The starting design is a nanobody directed at CheW, a bacterial chemotaxis protein. All structures and binding outcomes here come from computation, not measurement.

Target sequence: MTDEKKSAEIVQLVVAELSREEYGIPITQVQEIIKIPEITRIPNMPEFIEGVINLRGKIIPIIDLRKRFKLTQKQKDEEARIVITTIGGQPVGLVADSVSEVIRLSAEAIDPVPSVISHINSEYLSGVGKLDKRIIILLNMEKVLNDLEKNSLRRIERETTAETESNG

Starting nanobody: QVQLQESGGGLVQAGGSLRLSCAASGNKDAFYFMGWYRQAPGKEREFVAAILDDGFTLYADSVKGRFTISRDNAKNTVYLQMNSLKPEDTAVYYCASGLGGYWGQGTQVTVSS

The two are predicted to dock like this:
């Protein structure tokens, strides 16, 4: 009985492009997608932390996925987007080269990460989906940031918000 | 407070077309990112399409090429043009602000074979 339920499970993934490869983010972990606004840098942070944005009164930290995955950098163009996700219970924005569509995959179409995908630390990934001739690399949102990094981002949000309120 | 009101659902034969509307009112944040979801009986709600205030669109692969999302910013209204409808498109269609923040009450679309 439960085996049929597992084989029928469908996940929807937001497809983001990084360096000509397609990455999937579970749509249930995506709050919204925005055009890149001006990002406020925070000093003394790891390179993959671009800074923060003020999105309708909420301070949201922004992660550059190319830097996080140690991919070749390129100048962001009009197609670049920020995908606002939930990581560790808080909103976090991920910069991607583009966002193209939402795909449906069955759990059966998702394989473990092959060892040949060596250019990215495999603990950031939760699997690999196949769709026709496309390979969709699934992000492991719980492991894209470690616990120390998650705590650092939470502290930045609190301190930035506290400075705004004390200024009033 | 955000209020979302869907309209335009109905019964249509396979291969036919329908146009759904979603009027948004309240906080202006409600209409910077608007989308459509649908839920068939016994299934989980699934994403269909979304549109940003700058015209960026995002589609589920199951509807790409058949459905078109658009918006009229002056009326704070989002539209979903559904062409080449199939029985599997039968569902209650919900307008949403964000990817699950605020929801309308839904409008029924039934595609007969």
């Amino acid at each position: 009985m439960t085996d049929e339920k597992k084989s029928a499970e469908i996940v929807q993934l937001v497809v983001a492009e990084l360096s000509r490869e397609e990455y999937g983010i579970p749509i249930t972990q995506v709050q919204e997608i925005i055009k890149i606004p001006e990002i406020t840098r925070i000093p003394n942070m790891p390179e993959f932390i671009e800074g923060v944005i003020n999105l309708r009164g909420k301070i949201i930290p922004i992660i550059d996925l190319r830097k996080r995955f140690k991919l070749t950098q390129k100048q962001k163009d009009e197609e670049a987007r920020i995908v606002i996700t939930t990581i560790g219970g808080q909103p976090v924005g991920l910069v991607a080269d583009s966002v193209s569509e939402v795909i449906r995959l069955s759990a059966e179409a998702i394989d473990p990460v092959p060892s040949v995908i060596s250019h990215i630390n495999s603990e950031y990934l939760s699997g690999v989906g196949k769709l026709d001739k496309r390979i969709i690399i699934l992000l492991n949102m719980e492991k894209v940031l470690n616990d120390l990094e998650k705590n650092s981002l939470r502290r930045i949000e609190r301190e930035t918000t506290a400075e705004t309120e004390s200024n009033g | 407070q955000v209020q979302l009101q869907e309209s335009g659902g109905g019964l249509v034969q396979a291969g036919g077309s329908l146009r759904l509307s979603c009027a948004a009112s309240g906080n202006k944040d409600a209409f910077y990112f608007m989308g459509w979801y649908r839920q068939a009986p016994g299934k989980e709600r699934e994403f269909v399409a979304a549109i940003l205030d700058d015209g960026f669109t995002l589609y589920a692969d199951s509807v790409k090429g058949r459905f078109t999302i658009s918006r009229d910013n002056a009326k704070n209204t989002v539209y979903l043009q559904m062409n080449s409808l199939k029985p599997e498109d039968t569902a209650v269609y919900y307008c949403a602000s964000g990817l699950g923040g605020y929801w309308g009450q839904g409008t029924q679309v039934t595609v007969s074979s």

Numbering is sequential along each chain, not by an antibody scheme.

The nanobody lies against the target's strands, using its framework as well as its CDR loops. Its Tyr59 and Asp61 form backbone hydrogen bonds with target Val102, and its Phe47 rests on target Ile27 and Val102. Binder Glu46 and Lys64 form salt bridges with target Arg104 and Glu101, respectively. The loops reach toward target Val30 to Ile34, Arg56, Arg81 and Val99.

Each variant mutates the incumbent, the best nanobody so far, and is compared with it.

## Variant 1: position 99

The mutation is leucine 99 to phenylalanine, in CDR3. The leucine packs against target Val30, Gln31 and Glu32 and makes a backbone hydrogen bond to Gln31. In complex with the target, the variant is predicted to bind more favorably than the starting design.

Phe99 loses the hydrogen bond but keeps the packing and adds target Ile27 and Ile33. The larger ring probably covers more of this nonpolar patch. This variant becomes the incumbent.

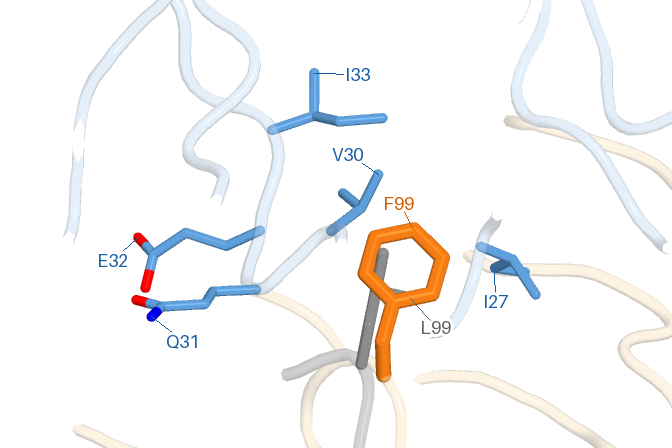
Leucine 99 to phenylalanine beside target Ile27 and Val30 to Ile33, with the old side chain gray, the new one orange and target residues blue. The close-ups each come from a single predicted structure, whose polar contacts are dashed; the description keeps to bonds found in a majority of the models.

## Variant 2: positions 54 and 56

Two CDR2 mutations come together, aspartate 54 to glutamine and phenylalanine 56 to tryptophan. Asp54 grazes target Lys35 and Arg81, while Phe56 packs on target Arg81 and Val99. Modelled with the target, the variant is seemingly a much weaker binder.

Trp56 adds target Ile33, and Gln54 brushes only Lys35. Lost negative charge near two basic residues, or an oversized ring, could be responsible. Neither mutation is kept.

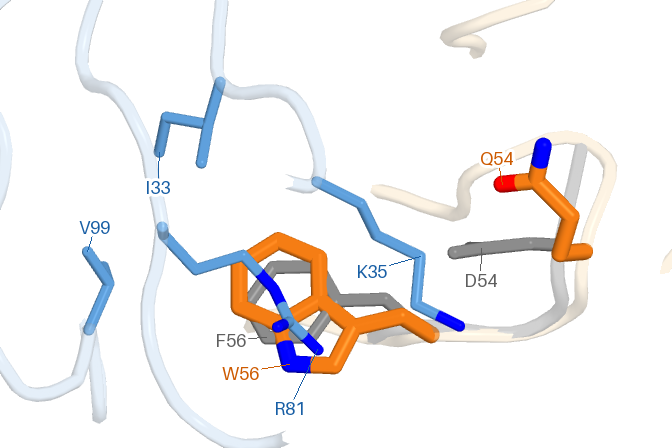
Phenylalanine 56 to tryptophan and aspartate 54 to glutamine, with target Ile33, Lys35, Arg81 and Val99.

## Variant 3: positions 32 and 54

Tyrosine 32 to phenylalanine, in CDR1, accompanies aspartate 54 to glutamine. The tyrosine packs and hydrogen-bonds with target Glu32 and Arg56, and the aspartate lies at the edge of target Lys35 and Arg81. With these mutations, predicted binding weakens sharply.

No reliable pose emerges, so new contacts cannot be read. Gln54 is common to this variant and the previous one, which raises suspicion without isolating it. The incumbent stands.

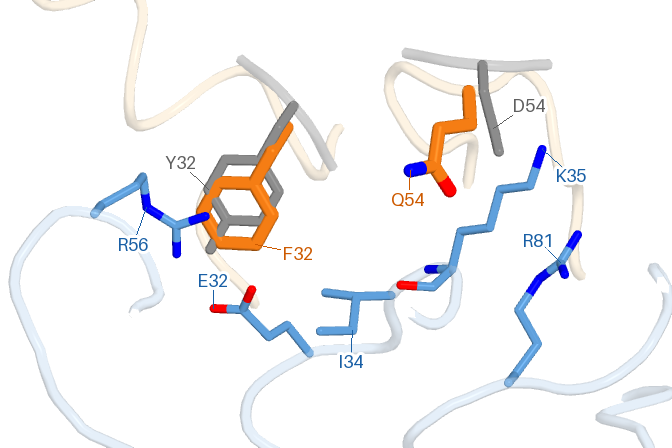
Tyrosine 32 to phenylalanine and aspartate 54 to glutamine, laid onto the incumbent's pose near target Glu32, Lys35, Arg56 and Arg81.

## Variant 4: positions 54 and 59

Aspartate 54 to tyrosine is paired with tyrosine 59 to glutamine, both in CDR2. Asp54 lightly touches target Lys35 and Arg81, and Tyr59 bonds through its backbone to target Val102. Due to this pair, the modelled interaction is severely undermined.

Tyr54 packs on Lys35 and Gln59 preserves the backbone bond, so the contacts do not explain the loss. The aspartate's charge is again missing, but either mutation could matter. Both are dropped.

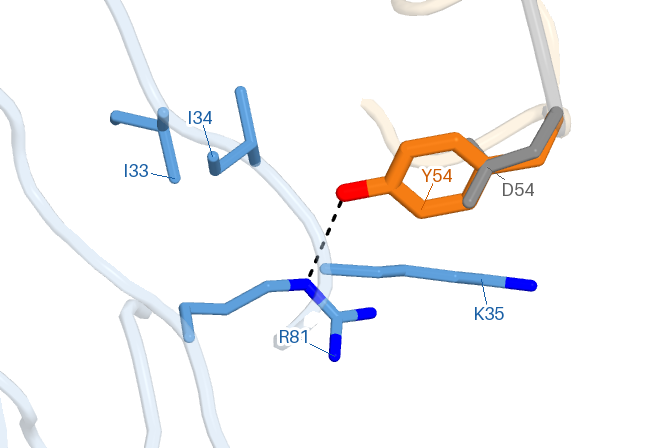
Aspartate 54 to tyrosine, with target Ile33, Ile34, Lys35 and Arg81.

## Variant 5: positions 33 and 52

The mutations are phenylalanine 33 to valine in CDR1 and leucine 52 to methionine in CDR2. Phe33 packs on target Glu32, while Leu52 only skims target Ile33 and Ile34. From the modelled complex, the variant is expected to bind more favorably than the incumbent.

Val33 retains the Glu32 contact, and Met52 settles on target Ile33. Binder Phe56 also reaches that isoleucine, Leu58 gains target Val14, and Lys64 hydrogen-bonds to the backbone of target Ser100. Binder Tyr32 gives up both hydrogen bonds and its packing on Glu32.

A smaller side chain together with a flexible one may let the nonpolar surfaces fit more closely, though their separate effects are unknown. Both join Phe99 in the new incumbent.

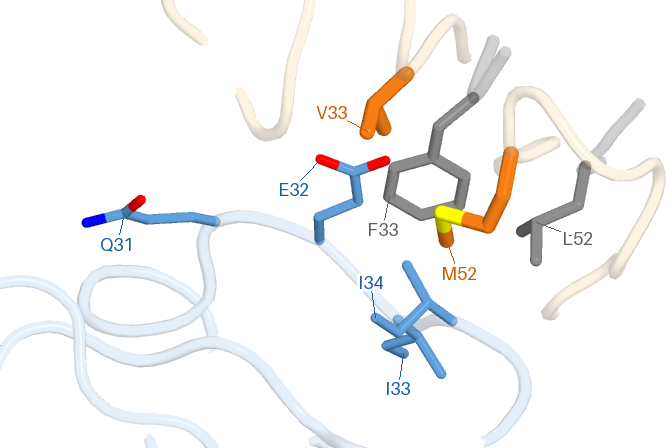
Phenylalanine 33 to valine and leucine 52 to methionine, with target Gln31 to Ile34.

## Variant 6: positions 28 and 32

Lysine 28 to proline and tyrosine 32 to alanine both fall in CDR1. Lys28 has no persistent target contact, and Tyr32 now packs only on target Arg56. The modelled variant is seemingly little different as a binder.

Pro28 stays clear of the target, and Ala32 just brushes target Glu32 and Arg56. The tyrosine ring may therefore contribute little. The incumbent is retained.

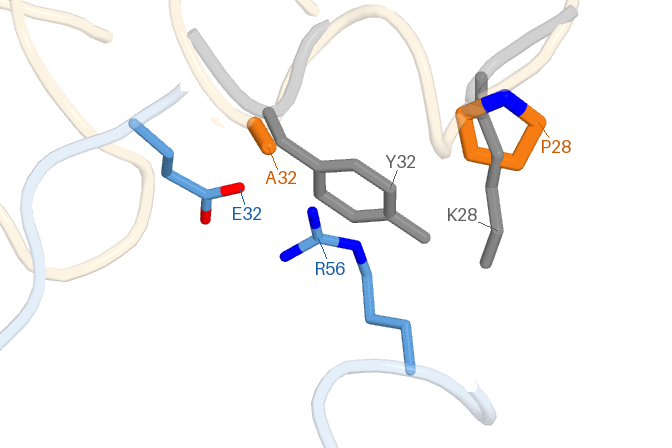
Tyrosine 32 to alanine and lysine 28 to proline, with target Glu32 and Arg56.

## Variant 7: position 54

The single mutation is aspartate 54 to proline. In this incumbent, the aspartate grazes target Ile34 and Lys35. With proline, predicted binding weakens greatly.

Pro54 makes no lasting contact and is not kept. Here position 54 is isolated, showing that a lightly touching residue can still matter. The aspartate may complement the nearby lysine's charge or support the shape of CDR2, which proline could also distort.

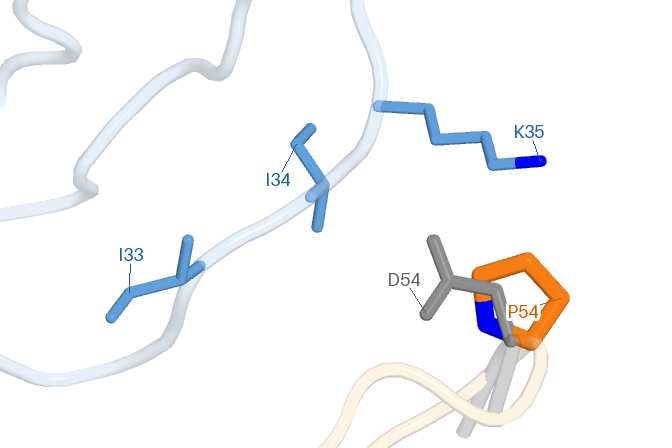
Aspartate 54 to proline, with target Ile33, Ile34 and Lys35.

## Variant 8: position 32

Tyrosine 32 to histidine replaces the ring resting on target Arg56. The modelled interaction is essentially undisturbed by the mutation.

His32 keeps the packing and adds a hydrogen bond to Arg56. Such a bond may gain little if it merely replaces one to water. Tyr32 stays.

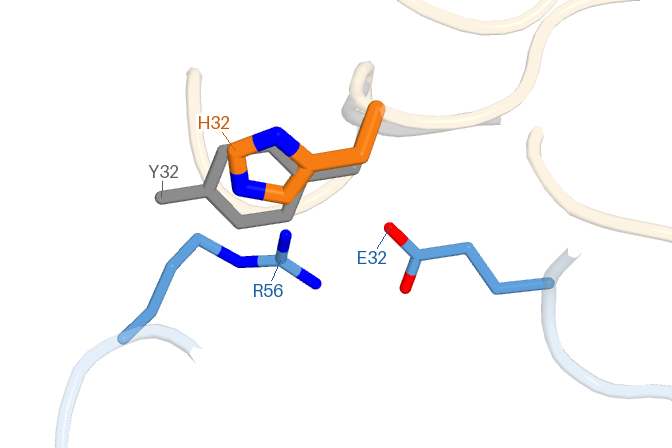
Tyrosine 32 to histidine, with target Glu32 and Arg56.

## Variant 9: positions 32 and 54

Tyrosine 32 to valine comes with aspartate 54 to asparagine. The tyrosine leans on target Arg56, and the aspartate skims target Ile34 and Lys35. The variant is predicted to bind less favorably than the incumbent.

The nanobody adopts a different pose. Val32 packs on target Ile33, Ile34, Lys35 and Arg81, with a backbone bond to Ile33, while Asn54 bonds to the backbone of target Ser100. Asparagine resembles aspartate without the charge, so the result fits a role for that charge, although the accompanying valine prevents a firm conclusion. Neither is kept.

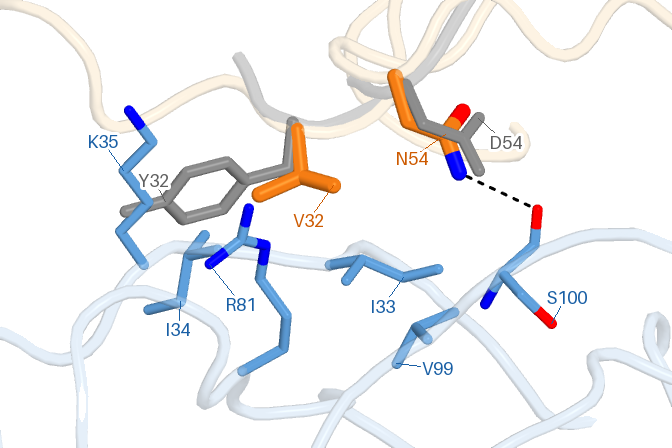
Tyrosine 32 to valine and aspartate 54 to asparagine, with the incumbent laid onto the variant's pose near target Ile33 to Lys35, Arg81 and Ser100.

## Variant 10: positions 32 and 59

The mutations are tyrosine 32 to aspartate and tyrosine 59 to methionine. The first tyrosine packs on target Arg56, and the second pairs with the backbone of target Val102. In the modelled complex, the variant is seemingly a weaker binder.

Asp32 forms a salt bridge with Arg56, and Met59 keeps the backbone bond. Binder Phe99 gains target Glu32, while Lys64 loses its bond to target Ser100. The cost might lie in placing an acid near Glu32 or in removing the ring at 59. The incumbent stands.

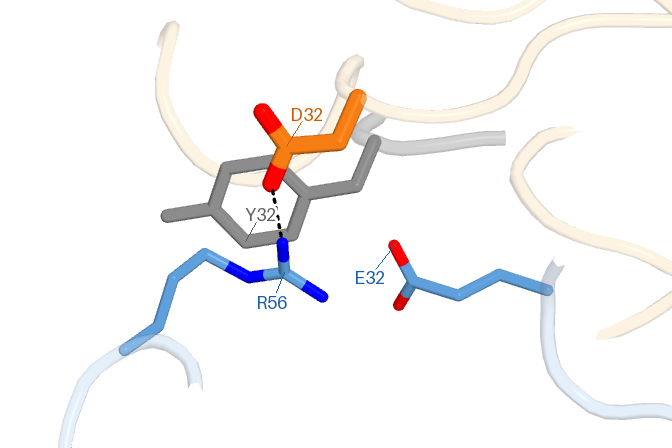
Tyrosine 32 to aspartate, with target Glu32 and Arg56.

## Variant 11: position 58

Leucine 58 to serine changes a CDR2 residue that packs on target Val14, Glu101 and Val102. With serine, predicted binding falls steeply.

The model finds no dependable pose. A short, polar side chain probably cannot cover the two valines as leucine does, and Leu58 stays.

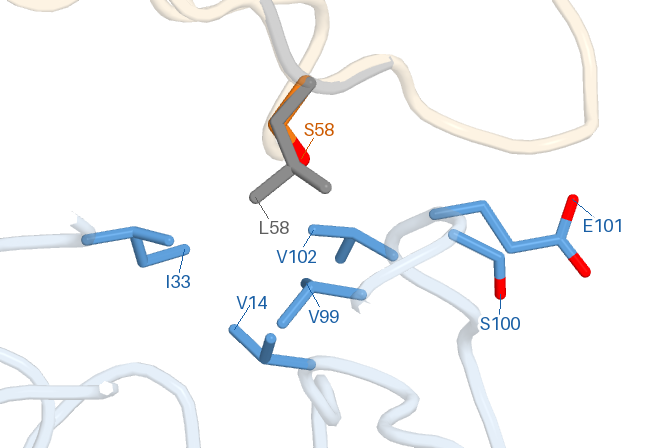
Leucine 58 to serine, laid onto the incumbent's pose near target Val14, Ile33 and Val99 to Val102.

## Variant 12: position 58

Leucine 58 to glycine removes the side chain lying against target Val14, Glu101 and Val102. Due to this mutation, the computed interaction is undermined.

The nanobody shifts to another pose, where Gly58 faintly contacts target Lys133, Arg134 and Ile135. This suggests that the leucine helps hold the original placement. Glycine is not adopted.

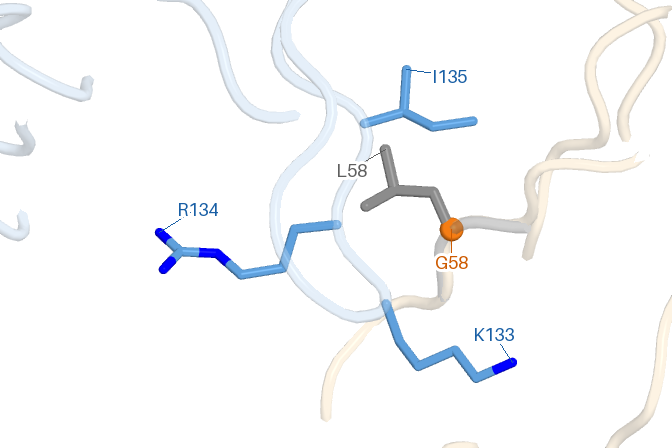
Leucine 58 to glycine, with the incumbent laid onto the variant's pose near target Lys133, Arg134 and Ile135.

## Variant 13: position 31

Phenylalanine 31 to leucine alters a CDR1 residue without regular target contact. In complex with the target, the variant is predicted to bind about as favorably as the incumbent.

Leu31 also stays off the target, although binder Met52 picks up target Glu32. The position seems to lie outside the interface, and Phe31 remains.

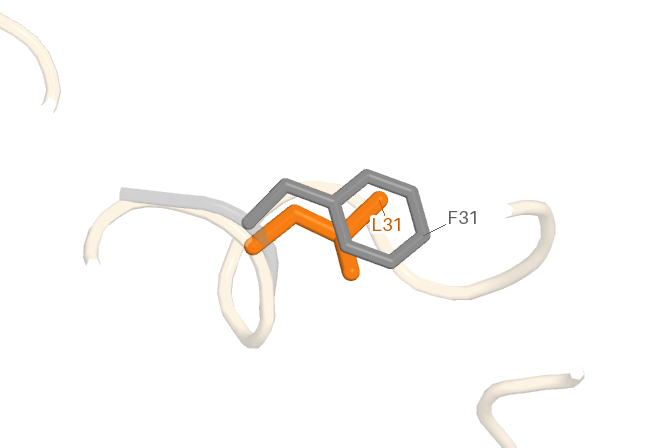
Phenylalanine 31 to leucine, with no target residue close enough to draw.

## Variant 14: positions 32 and 59

Tyrosine 32 to phenylalanine and tyrosine 59 to phenylalanine each remove a hydroxyl. Tyr32 rests on target Arg56, and Tyr59 bonds to the backbone of target Val102. The modelled variant is seemingly much the same as a binder.

Both contacts persist, as expected for interactions made by a ring and a backbone. Neither hydroxyl appears necessary, and the incumbent is unchanged.

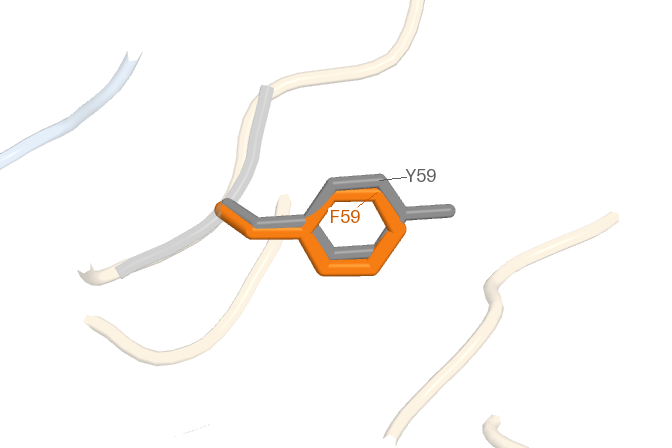
Tyrosine 59 to phenylalanine, with no target residue close enough to draw.

## Variant 15: positions 59 and 99

Tyrosine 59 to phenylalanine is combined with phenylalanine 99 to arginine. Tyr59 makes its backbone bond to target Val102, and Phe99 covers target Ile27, Val30 and Gln31. With this pair, predicted binding weakens.

Phe59 keeps the bond and binder Met52 gains target Glu32, but Arg99 retains only Gln31. Since Phe59 is tolerated in the previous variant, a charged side chain's poor match to the nonpolar patch is the likelier cause, though arginine is not tested alone. Both are dropped.

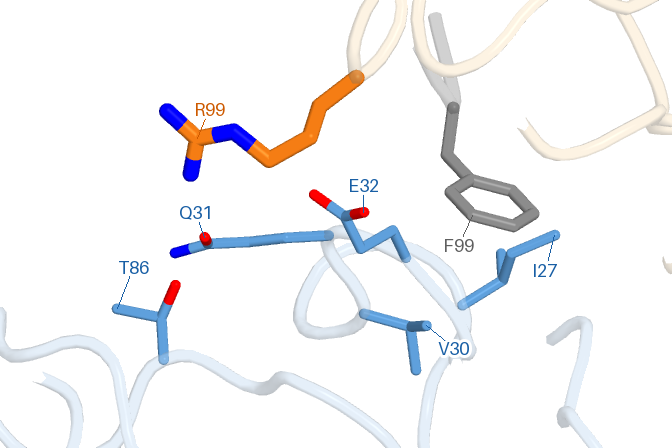
Phenylalanine 99 to arginine, with target Ile27, Val30, Gln31, Glu32 and Thr86.

## Variant 16: position 58

Leucine 58 to asparagine puts an amide where leucine packs on target Val14, Glu101 and Val102. Due to this mutation, the predicted interaction is badly undermined.

No trustworthy pose results. Asparagine is near leucine in size, so alongside serine and glycine it suggests that this site needs nonpolar character as well as bulk. Leu58 is retained.

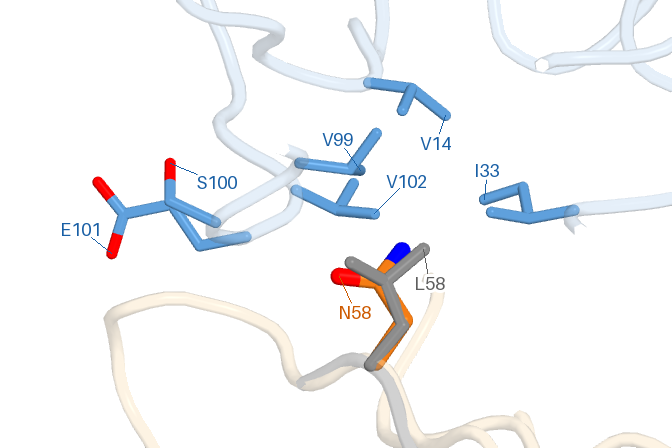
Leucine 58 to asparagine, laid onto the incumbent's pose near target Val14, Ile33 and Val99 to Val102.

## Variant 17: position 32

Tyrosine 32 to alanine, on its own, removes the ring that lies on target Arg56. From the modelled complex, the variant is expected to bind about as favorably as the incumbent.

Ala32 only grazes target Glu32 and Arg56. The result echoes variant 6 and supports the inference that this ring is dispensable. The incumbent stands.

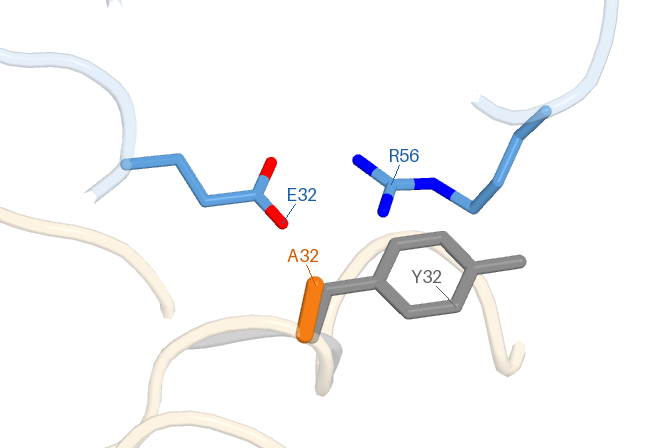
Tyrosine 32 to alanine, with target Glu32 and Arg56.

## What the target favors

The best design is variant 5, carrying phenylalanine 33 to valine, leucine 52 to methionine and leucine 99 to phenylalanine. Its interface is confidently modelled, and it is predicted to bind far better than the starting design.

Final nanobody: QVQLQESGGGLVQAGGSLRLSCAASGNKDAFYVMGWYRQAPGKEREFVAAIMDDGFTLYADSVKGRFTISRDNAKNTVYLQMNSLKPEDTAVYYCASGFGGYWGQGTQVTVSS

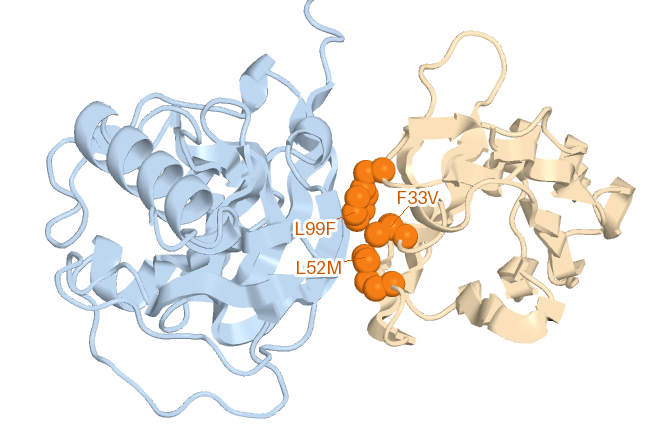
The final complex, with the target pale blue, the binder pale orange and side chains that differ from the start as orange spheres.

The predictions favor nonpolar coverage of CheW: an aromatic ring at binder position 99 over target Ile27 and Val30, and leucine at 58 over target Val14 and Val102. Binder Val33 and Met52 are favored as a pair, with Met52 and Phe56 meeting target Ile33. The backbone bonds to target Val102, the packing of binder Phe47 and the salt bridges to target Glu101 and Arg104 persist from start to finish, though their importance is not tested directly.

The predictions also favor keeping binder Asp54 near target Lys35, since every variant replacing it fares worse, although only proline is tried alone. Position 59 accepts tyrosine or phenylalanine, while its nonaromatic replacements appear only in weaker double mutants. Position 31 tolerates leucine, and 32 tolerates alanine, histidine or phenylalanine, with no predicted gain from an added bond to target Arg56. The changes to avoid, on these predictions, are small or polar residues at 58, replacement of Asp54 and probably a positive charge at 99.